Client: My target is a PqqD family protein from Ruminococcus callidus, possibly just one domain of it: MMWNYFSELVPIKKCQKFRRDSEFTIVTNMSNKFLYLNNTAADFFELCNGKNTVDDILCYLLKEYDVDSTILKNDIITIIRDFQWNHILGLSKRTLK

My starting design is a 65-residue minibinder: PIRFRHRGYEIVGRQRRLESGRYLLAFTAERDGEETLHLVEYDDKISPAKQIRLMKRVFDFYLDN

Backbone model:
């Protein structure tokens, strides 16, 4: 399905502001919409630096979470779609390194 | 709906489930006849206590900018 399409793409953050504290991670998009990100989504978002592929991010997160890789892949696909819908993520085939 | 006071504002908020399965916390903050509307979207339903904390955090973020 979708994983092979996404795995080689390079995500980059698109946000006006980003704040993370011990309880909340809050992002505003360029239209000033607020999003509260859960921990997995927040960790993913912080790794969207224009240099990591989606597969690179999967590998990093698998080290942090005791979860099946198929489950995490599906979570990441959902996260990417939500971020694109809310205009806080760009995807490209290019890396900045 | 949840009602409380924060930084001199009367805040009224309600969490609802969207058709996407995500959640929206919509709240108004009113002081001296001035009212603003704030929306925050997230993945999972949260408790009333956490809703209050989230509304405070979002509104503080709004005021401090």
């Amino acid at each position: 399905m979708m994983w092979n399409y996404f795995s080689e793409l390079v995500p980059i953050k698109k946000c006006q502001k980003f704040r993370r504290d011990s309880e909340f991670t809050i992002v505003t998009n360029m239209s000033n919409k607020f999003l509260y990100l859960n921990n997995t989504a927040a960790d993913f978002f912080e790794l969207c630096n224009g240099k990591n592929t989606v597969d690179d991010i999967l590998c990093y997160l698998l080290k942090e979470y005791d979860v099946d890789s198929t489950i995490l892949k599906n979570d990441i696909i959902t996260i990417i779609r939500d971020f694109q819908w809310n205009h806080i993520l760009g995807l490209s085939k290019r890396t900045l390194k | 709906p949840i009602r409380f006071r924060h930084r001199g504002y009367e805040i009224v908020g309600r969490q609802r489930r969207l058709e996407s399965g995500r959640y929206l916390l919509a709240f108004t903050a009113e002081r001296d006849g001035e009212e603003t509307l704030h929306l925050v979207e997230y993945d999972d339903k949260i408790s009333p206590a956490k809703q209050i904390r989230l509304m405070k955090r979002v509104f503080d973020f709004y005021l401090d900018n």

How does it sit on the target?

Consultant: All structures and binding outcomes here are computed rather than measured. The binder's fourth strand pairs with a target strand. Binder Glu41 makes backbone hydrogen bonds to target Phe34 and Tyr36 and a salt bridge to target Lys33, with binder Val40 and Tyr42 packing alongside.

The binder's helix lays Leu54, Val58 and Phe61 over a hydrophobic patch formed by target Phe24, Ile26, Phe34 and Tyr36. Around the edges, binder Arg53, Arg57 and Arg22 form salt bridges with target Glu23, Asp21 and Asp82, respectively.

Client: Does Y42F in the binder bring about stronger binding than that of the starting design?

Consultant: No, predicted binding weakens, so Tyr42 stays. Either ring rests against target Tyr36, and the contacts don't explain why losing the hydroxyl hurts.

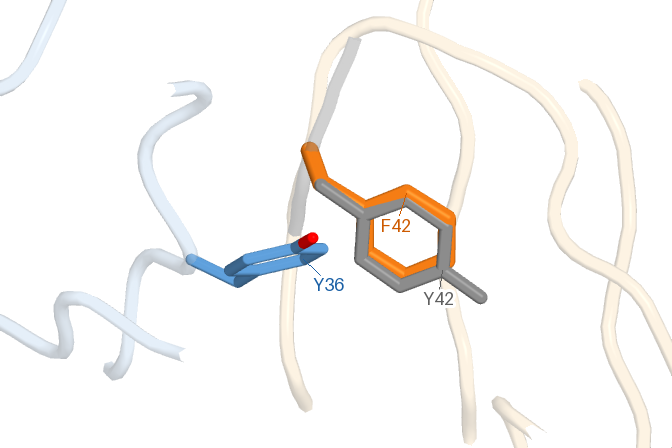
Y42F beside target Tyr36, with the old side chain in gray, the new one in orange and the target in blue. Dashes in these pictures mark polar contacts in a single prediction; a bond that most other predictions lack is treated as absent in the text.

Client: Suppose I claim that the variant with D60E and D64E is a better binder. Do you agree?

Consultant: I agree: it is predicted to bind far better and becomes the best design so far. Neither helix aspartate has a lasting target contact, nor does Glu60, but Glu64 forms a salt bridge with target Arg19. Binder Leu39 also gains backbone hydrogen bonds to target Asn32 and Phe34. Glutamate's extra reach plausibly helps, though neither substitution can be credited alone.

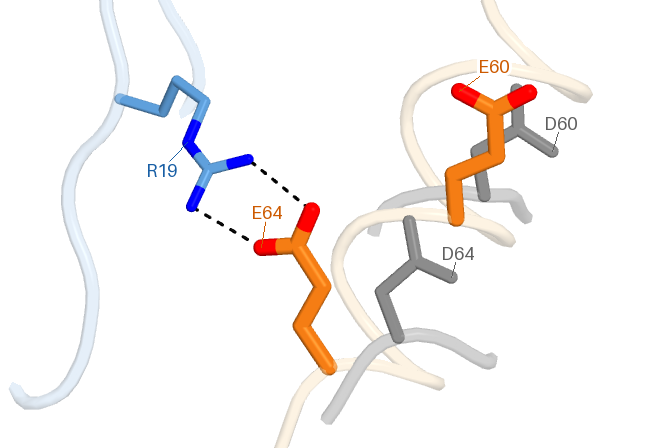
D60E and D64E, shown with target Arg19.

Client: Do L54N and F61Y together improve binding?

Consultant: No, they make predicted binding far worse. Binder Leu54 covers target Phe24 and Tyr36, while binder Phe61 lies against a surface including target Ile26 and Phe34. The variant cannot be placed reliably, so its contacts are unknown. Polar groups may suit this greasy patch poorly, but either change could be responsible.

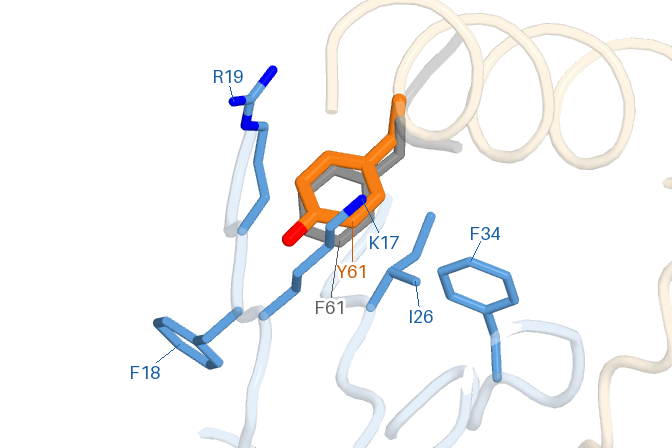
F61Y, overlaid on the earlier design's pose, with target Lys17, Phe18, Arg19, Ile26 and Phe34.

Client: Does E41F give stronger binding than the best design so far?

Consultant: No, modelled binding weakens sharply, and no dependable bound structure emerges. Phenylalanine cannot replace binder Glu41's salt bridge to target Lys33, and its bulk might also disturb the strand pairing.

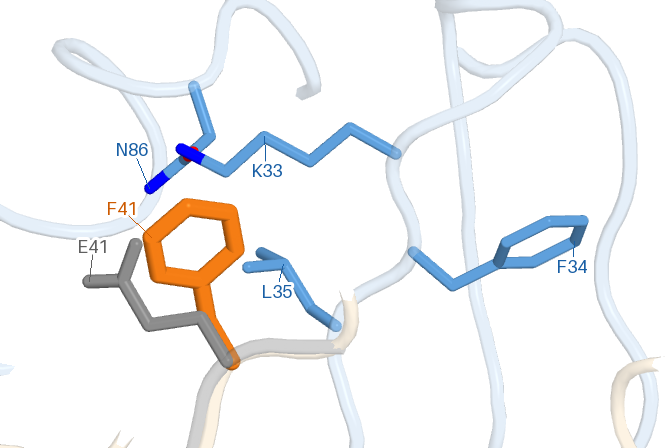
E41F, overlaid on the earlier design's pose, with target Lys33, Phe34, Leu35 and Asn86.

Client: Say I claim the I46F variant binds better. Agree or disagree?

Consultant: Disagree; it is predicted to bind far worse. Binder Ile46 sits in a loop and only grazes target Tyr36, and the variant has no trustworthy placement. So slight a contact doesn't account for so large a loss.

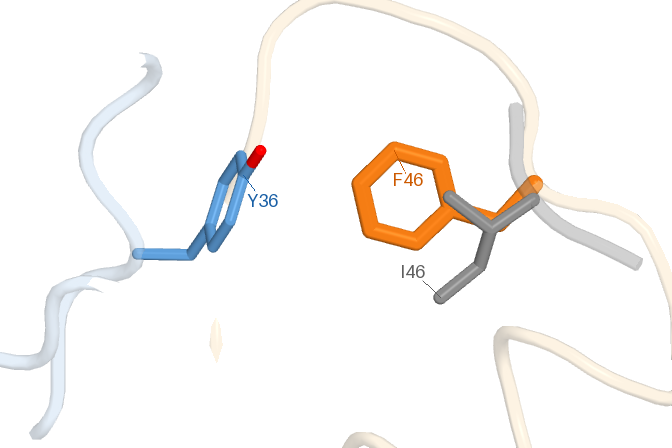
I46F, shown with target Tyr36.

Client: Does R57M with E64D improve binding?

Consultant: No, computed binding gets worse. Binder Met57 keeps the packing against target Phe24 and Ile26 and removes a positive charge near target Arg19, but gives up the salt bridge to target Asp21. Binder Asp64 still pairs with that arginine. The lost bridge may be the cost, although the shorter acid could contribute.

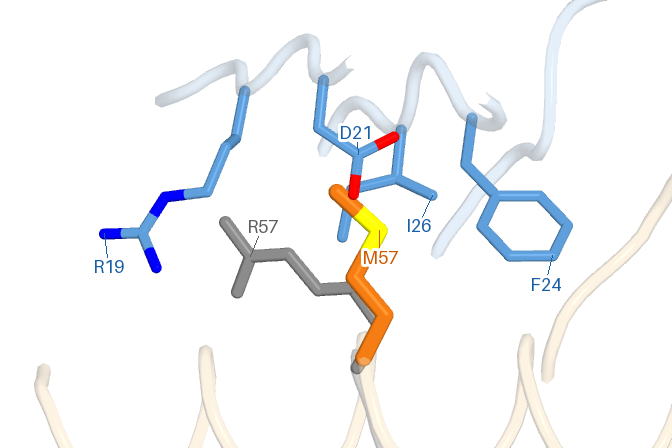
R57M among target Arg19, Asp21, Phe24 and Ile26.

Client: Do R22N and R57Q bring about stronger binding?

Consultant: No, predicted binding is far weaker. On the binder's third strand, Asn22 loses the arginine's hold on target Asp82. Binder Gln57 hydrogen-bonds to target Arg19 and still meets target Phe24, but the bridge to target Asp21 is gone, as are binder Leu39's backbone bonds to the target. Both arginines may be valuable for their charge, but their shares can't be separated.

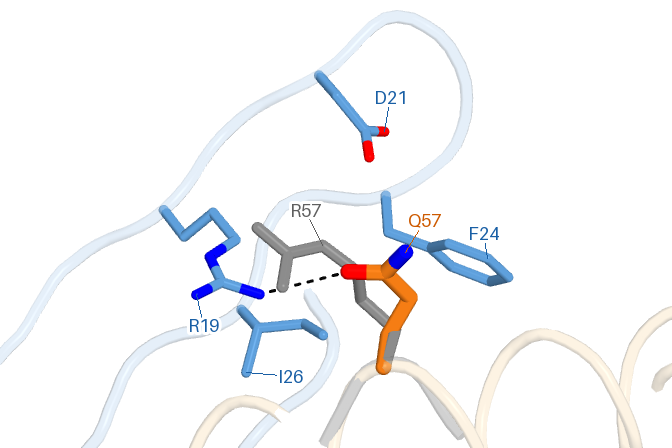
R57Q among target Arg19, Asp21, Phe24 and Ile26.

Client: Would you agree that the L39E variant is a better binder than the best design so far?

Consultant: Yes, it binds better in the prediction, and L39E is carried forward. On the fourth strand, binder Leu39 touches target Lys33 and makes backbone bonds to target Asn32 and Phe34, whereas Glu39 only brushes that phenylalanine. Binder Val40 gains packing against target Leu35 and Tyr36, while binder Val58 loses target Ile26. The strand may settle differently, but these contacts offer no clear explanation.

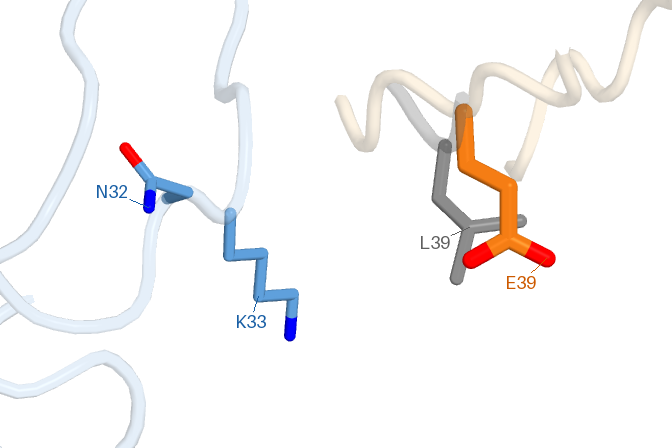
L39E beside target Asn32 and Lys33.

Client: Does D44E improve binding to the target?

Consultant: No, it's predicted to be roughly neutral, so Asp44 stays. This binder loop residue makes only glancing contact with target Asn38, and the longer glutamate finds no steady partner. Binder Asp43 is no longer close to the like charge of target Asp82, with no evident benefit.

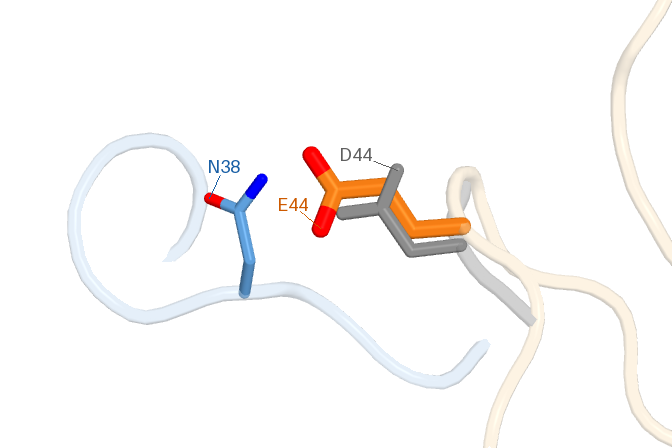
D44E, shown with target Asn38.

Client: Does E41D lead to stronger binding?

Consultant: No; computed binding about matches the best design so far, which keeps Glu41. Aspartate preserves the salt bridge to target Lys33 and the backbone bonds to target Phe34 and Tyr36. Set beside E41F, this suggests that having an acid matters more than its length.

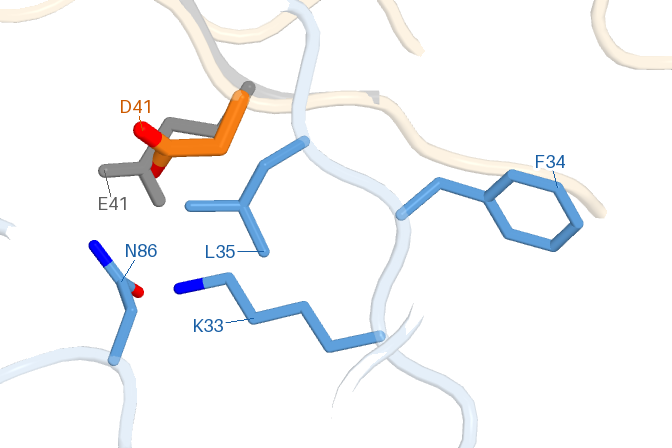
E41D with target Lys33, Phe34, Leu35 and Asn86.

Client: Take the claim that the R53H variant binds better. Agree or disagree?

Consultant: Disagree; it is expected to bind worse. Histidine still lies against target Phe24, but offers target Glu23 a hydrogen bond in place of a salt bridge. Binder Arg57 picks up a bridge to that glutamate, apparently without making up for the shorter, mostly neutral side chain.

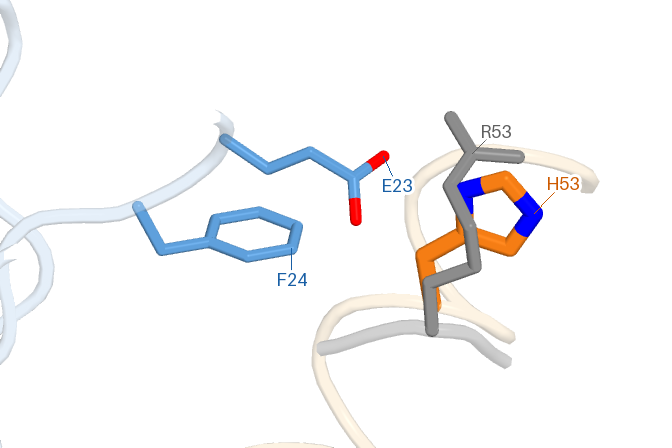
R53H beside target Glu23 and Phe24.

Client: Does R53Y improve binding?

Consultant: No, it makes predicted binding far worse, and the variant's position on the target is uncertain. Like histidine, tyrosine lacks arginine's steady positive charge for target Glu23. Its larger ring may also be harder to fit beside target Phe24.

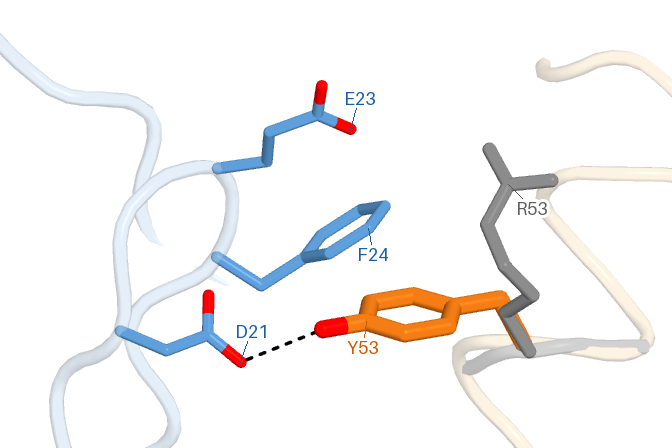
R53Y, overlaid on the earlier design's pose, with target Asp21, Glu23 and Phe24.

Client: Does Y42F strengthen binding when made in the best design so far?

Consultant: No; modelled binding is about the same, and Tyr42 is retained. Both rings again meet target Tyr36. This substitution hurts in the starting design, so its effect may depend on the surrounding sequence, though it helps in neither setting.

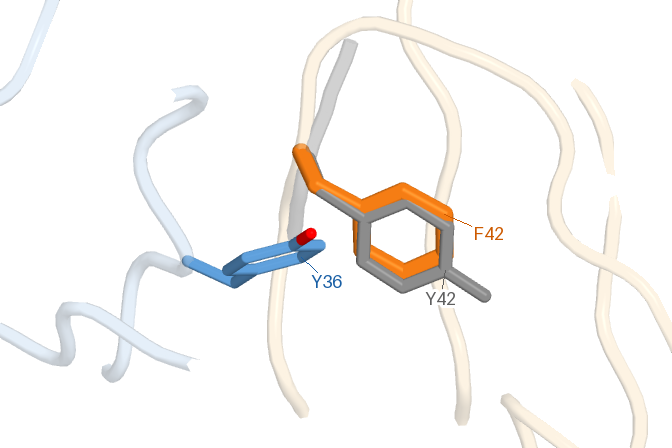
Y42F next to target Tyr36.

Client: If I call the L54V variant a better binder, do you agree?

Consultant: I disagree; it is predicted to bind far worse, with no reliable bound arrangement. Binder Leu54 reaches target Phe24 and Tyr36. Valine is shorter and less suited to a helix, as is the asparagine in the earlier paired substitution, so reach or helix stability may matter here beyond simple hydrophobicity.

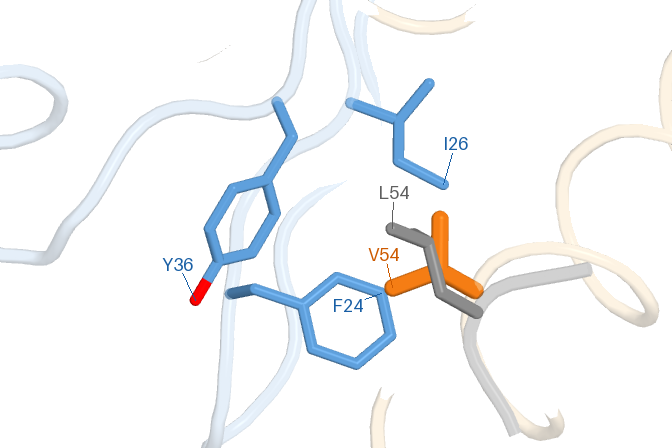
L54V with target Phe24, Ile26 and Tyr36.

Client: Does D44T improve binding?

Consultant: No, its computed effect is roughly neutral, and it isn't kept. Threonine loses the faint contact with target Asn38, and binder Asp43 again ends up away from target Asp82. Binder position 44 seems to contribute little.

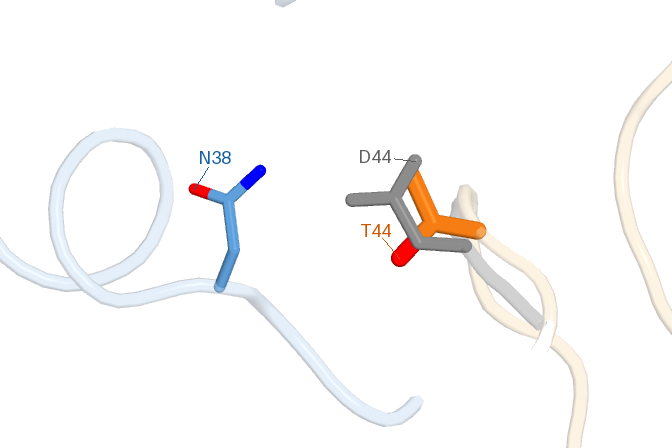
D44T, shown with target Asn38.

Client: Does F61L bring about stronger binding than that of the best design so far?

Consultant: Yes, stronger binding is predicted, and F61L is carried forward. Leucine keeps the ring's packing against target Arg19, Ile26 and Phe34, while the contact with target Lys17 changes from packing to a backbone hydrogen bond. A smaller hydrophobic side chain may let this end of the helix seat more comfortably.

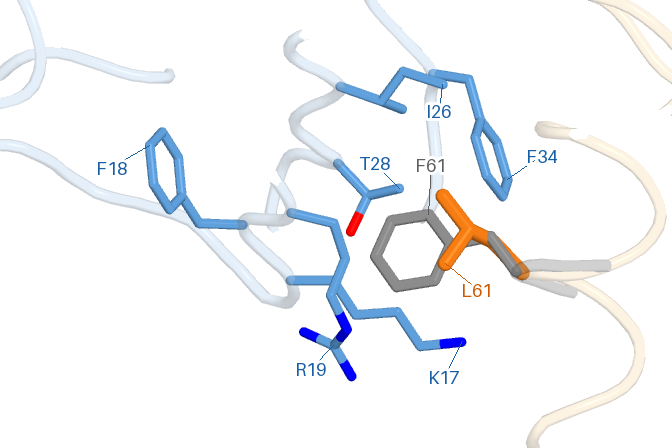
F61L among target Lys17, Phe18, Arg19, Ile26, Thr28 and Phe34.

Client: Consider the claim that the variant with E39L and A49K binds better. Agree or disagree?

Consultant: Disagree; predicted binding is far worse. Binder position 39 only skims target Phe34 with either residue, and helix position 49 has no consistent target contact before or after. The contacts leave the loss unexplained, although E39L does undo an earlier gain.

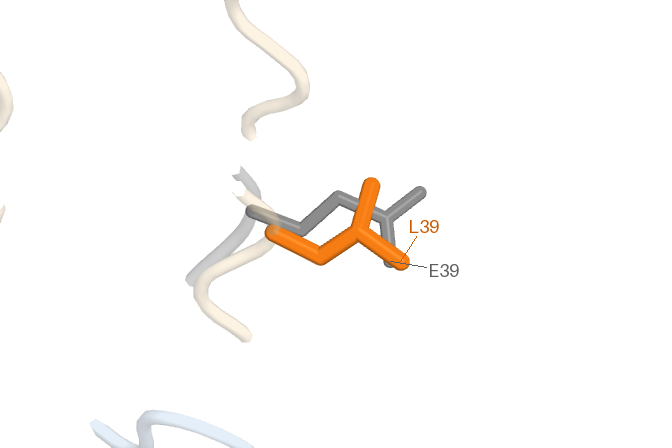
E39L, with no target residue close enough to be drawn.

Client: Does E39L with E64D improve binding?

Consultant: No, it makes modelled binding far worse. Binder Leu39 again hardly meets target Phe34, while binder Asp64 loses the salt bridge to target Arg19 and merely grazes target Lys17. Aspartate holds that bridge in the R57M variant, so its reach may be marginal. Both variants that restore Leu39 fare badly, which hints that Glu39 matters, but neither isolates it.

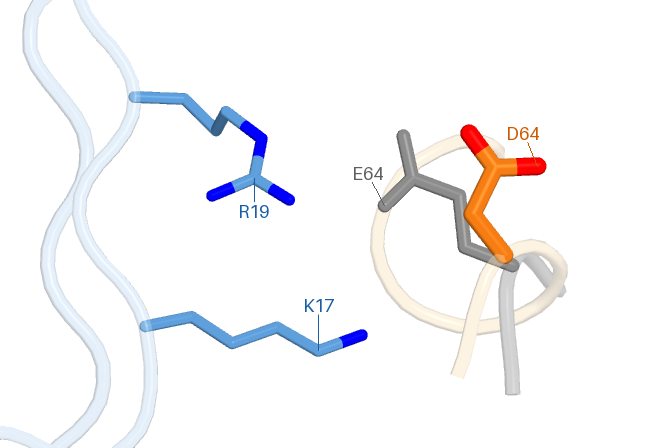
E64D with target Lys17 and Arg19.

Client: Does V58L produce stronger binding?

Consultant: No, binding is predicted to weaken. Leucine keeps valine's contact with target Phe34 and adds target Ile26, but hydrogen bonds disappear between binder Asp43 and target Asn38, and between binder Leu61 and target Lys17. The extra bulk may nudge the binder out of place.

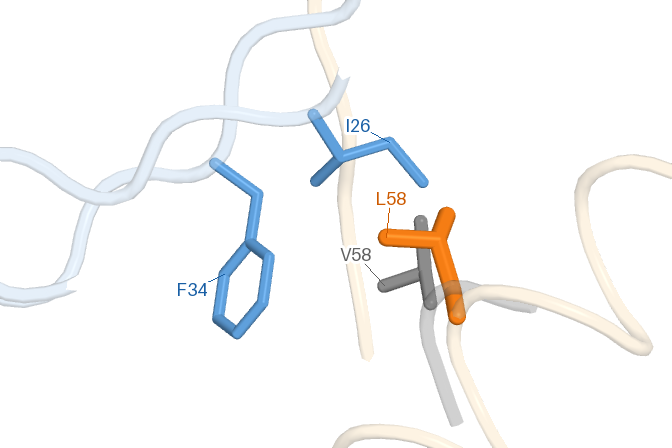
V58L beside target Ile26 and Phe34.

Client: Which design is best overall?

Consultant: The one carrying L39E, D60E, F61L and D64E. It is predicted to bind far better than the starting design, and its interface is modelled with confidence. Its sequence is: PIRFRHRGYEIVGRQRRLESGRYLLAFTAERDGEETLHEVEYDDKISPAKQIRLMKRVFELYLEN

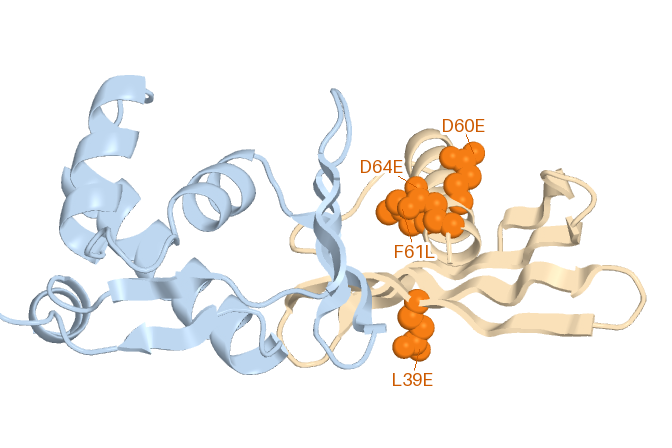
The whole final complex, with the target in pale blue, the binder in pale orange and the side chains that differ from the start as orange spheres.

Client: What does this target want from a binder?

Consultant: The predictions favor a strand that pairs with target Phe34 and Tyr36, with glutamate or aspartate at binder position 41 facing target Lys33. Binder Val40 and Tyr42 pack on either side, and glutamate is preferred to leucine at 39, for unclear reasons.

On the binder's helix, they favor closely fitted hydrophobic side chains over the target's aromatic patch: leucine at 54, valine at 58 and leucine at 61. Around the patch they favor long, complementary charges, most clearly binder Arg53 for target Glu23. Binder Arg57 for target Asp21, binder Arg22 for target Asp82 and binder Glu64 for target Arg19 fit the same pattern, though that evidence comes from paired substitutions.

They argue against removing those charges, putting aromatic rings at binder positions 41, 46 or 53, shortening Leu54 or enlarging Val58. Polar replacements over the hydrophobic patch also look risky.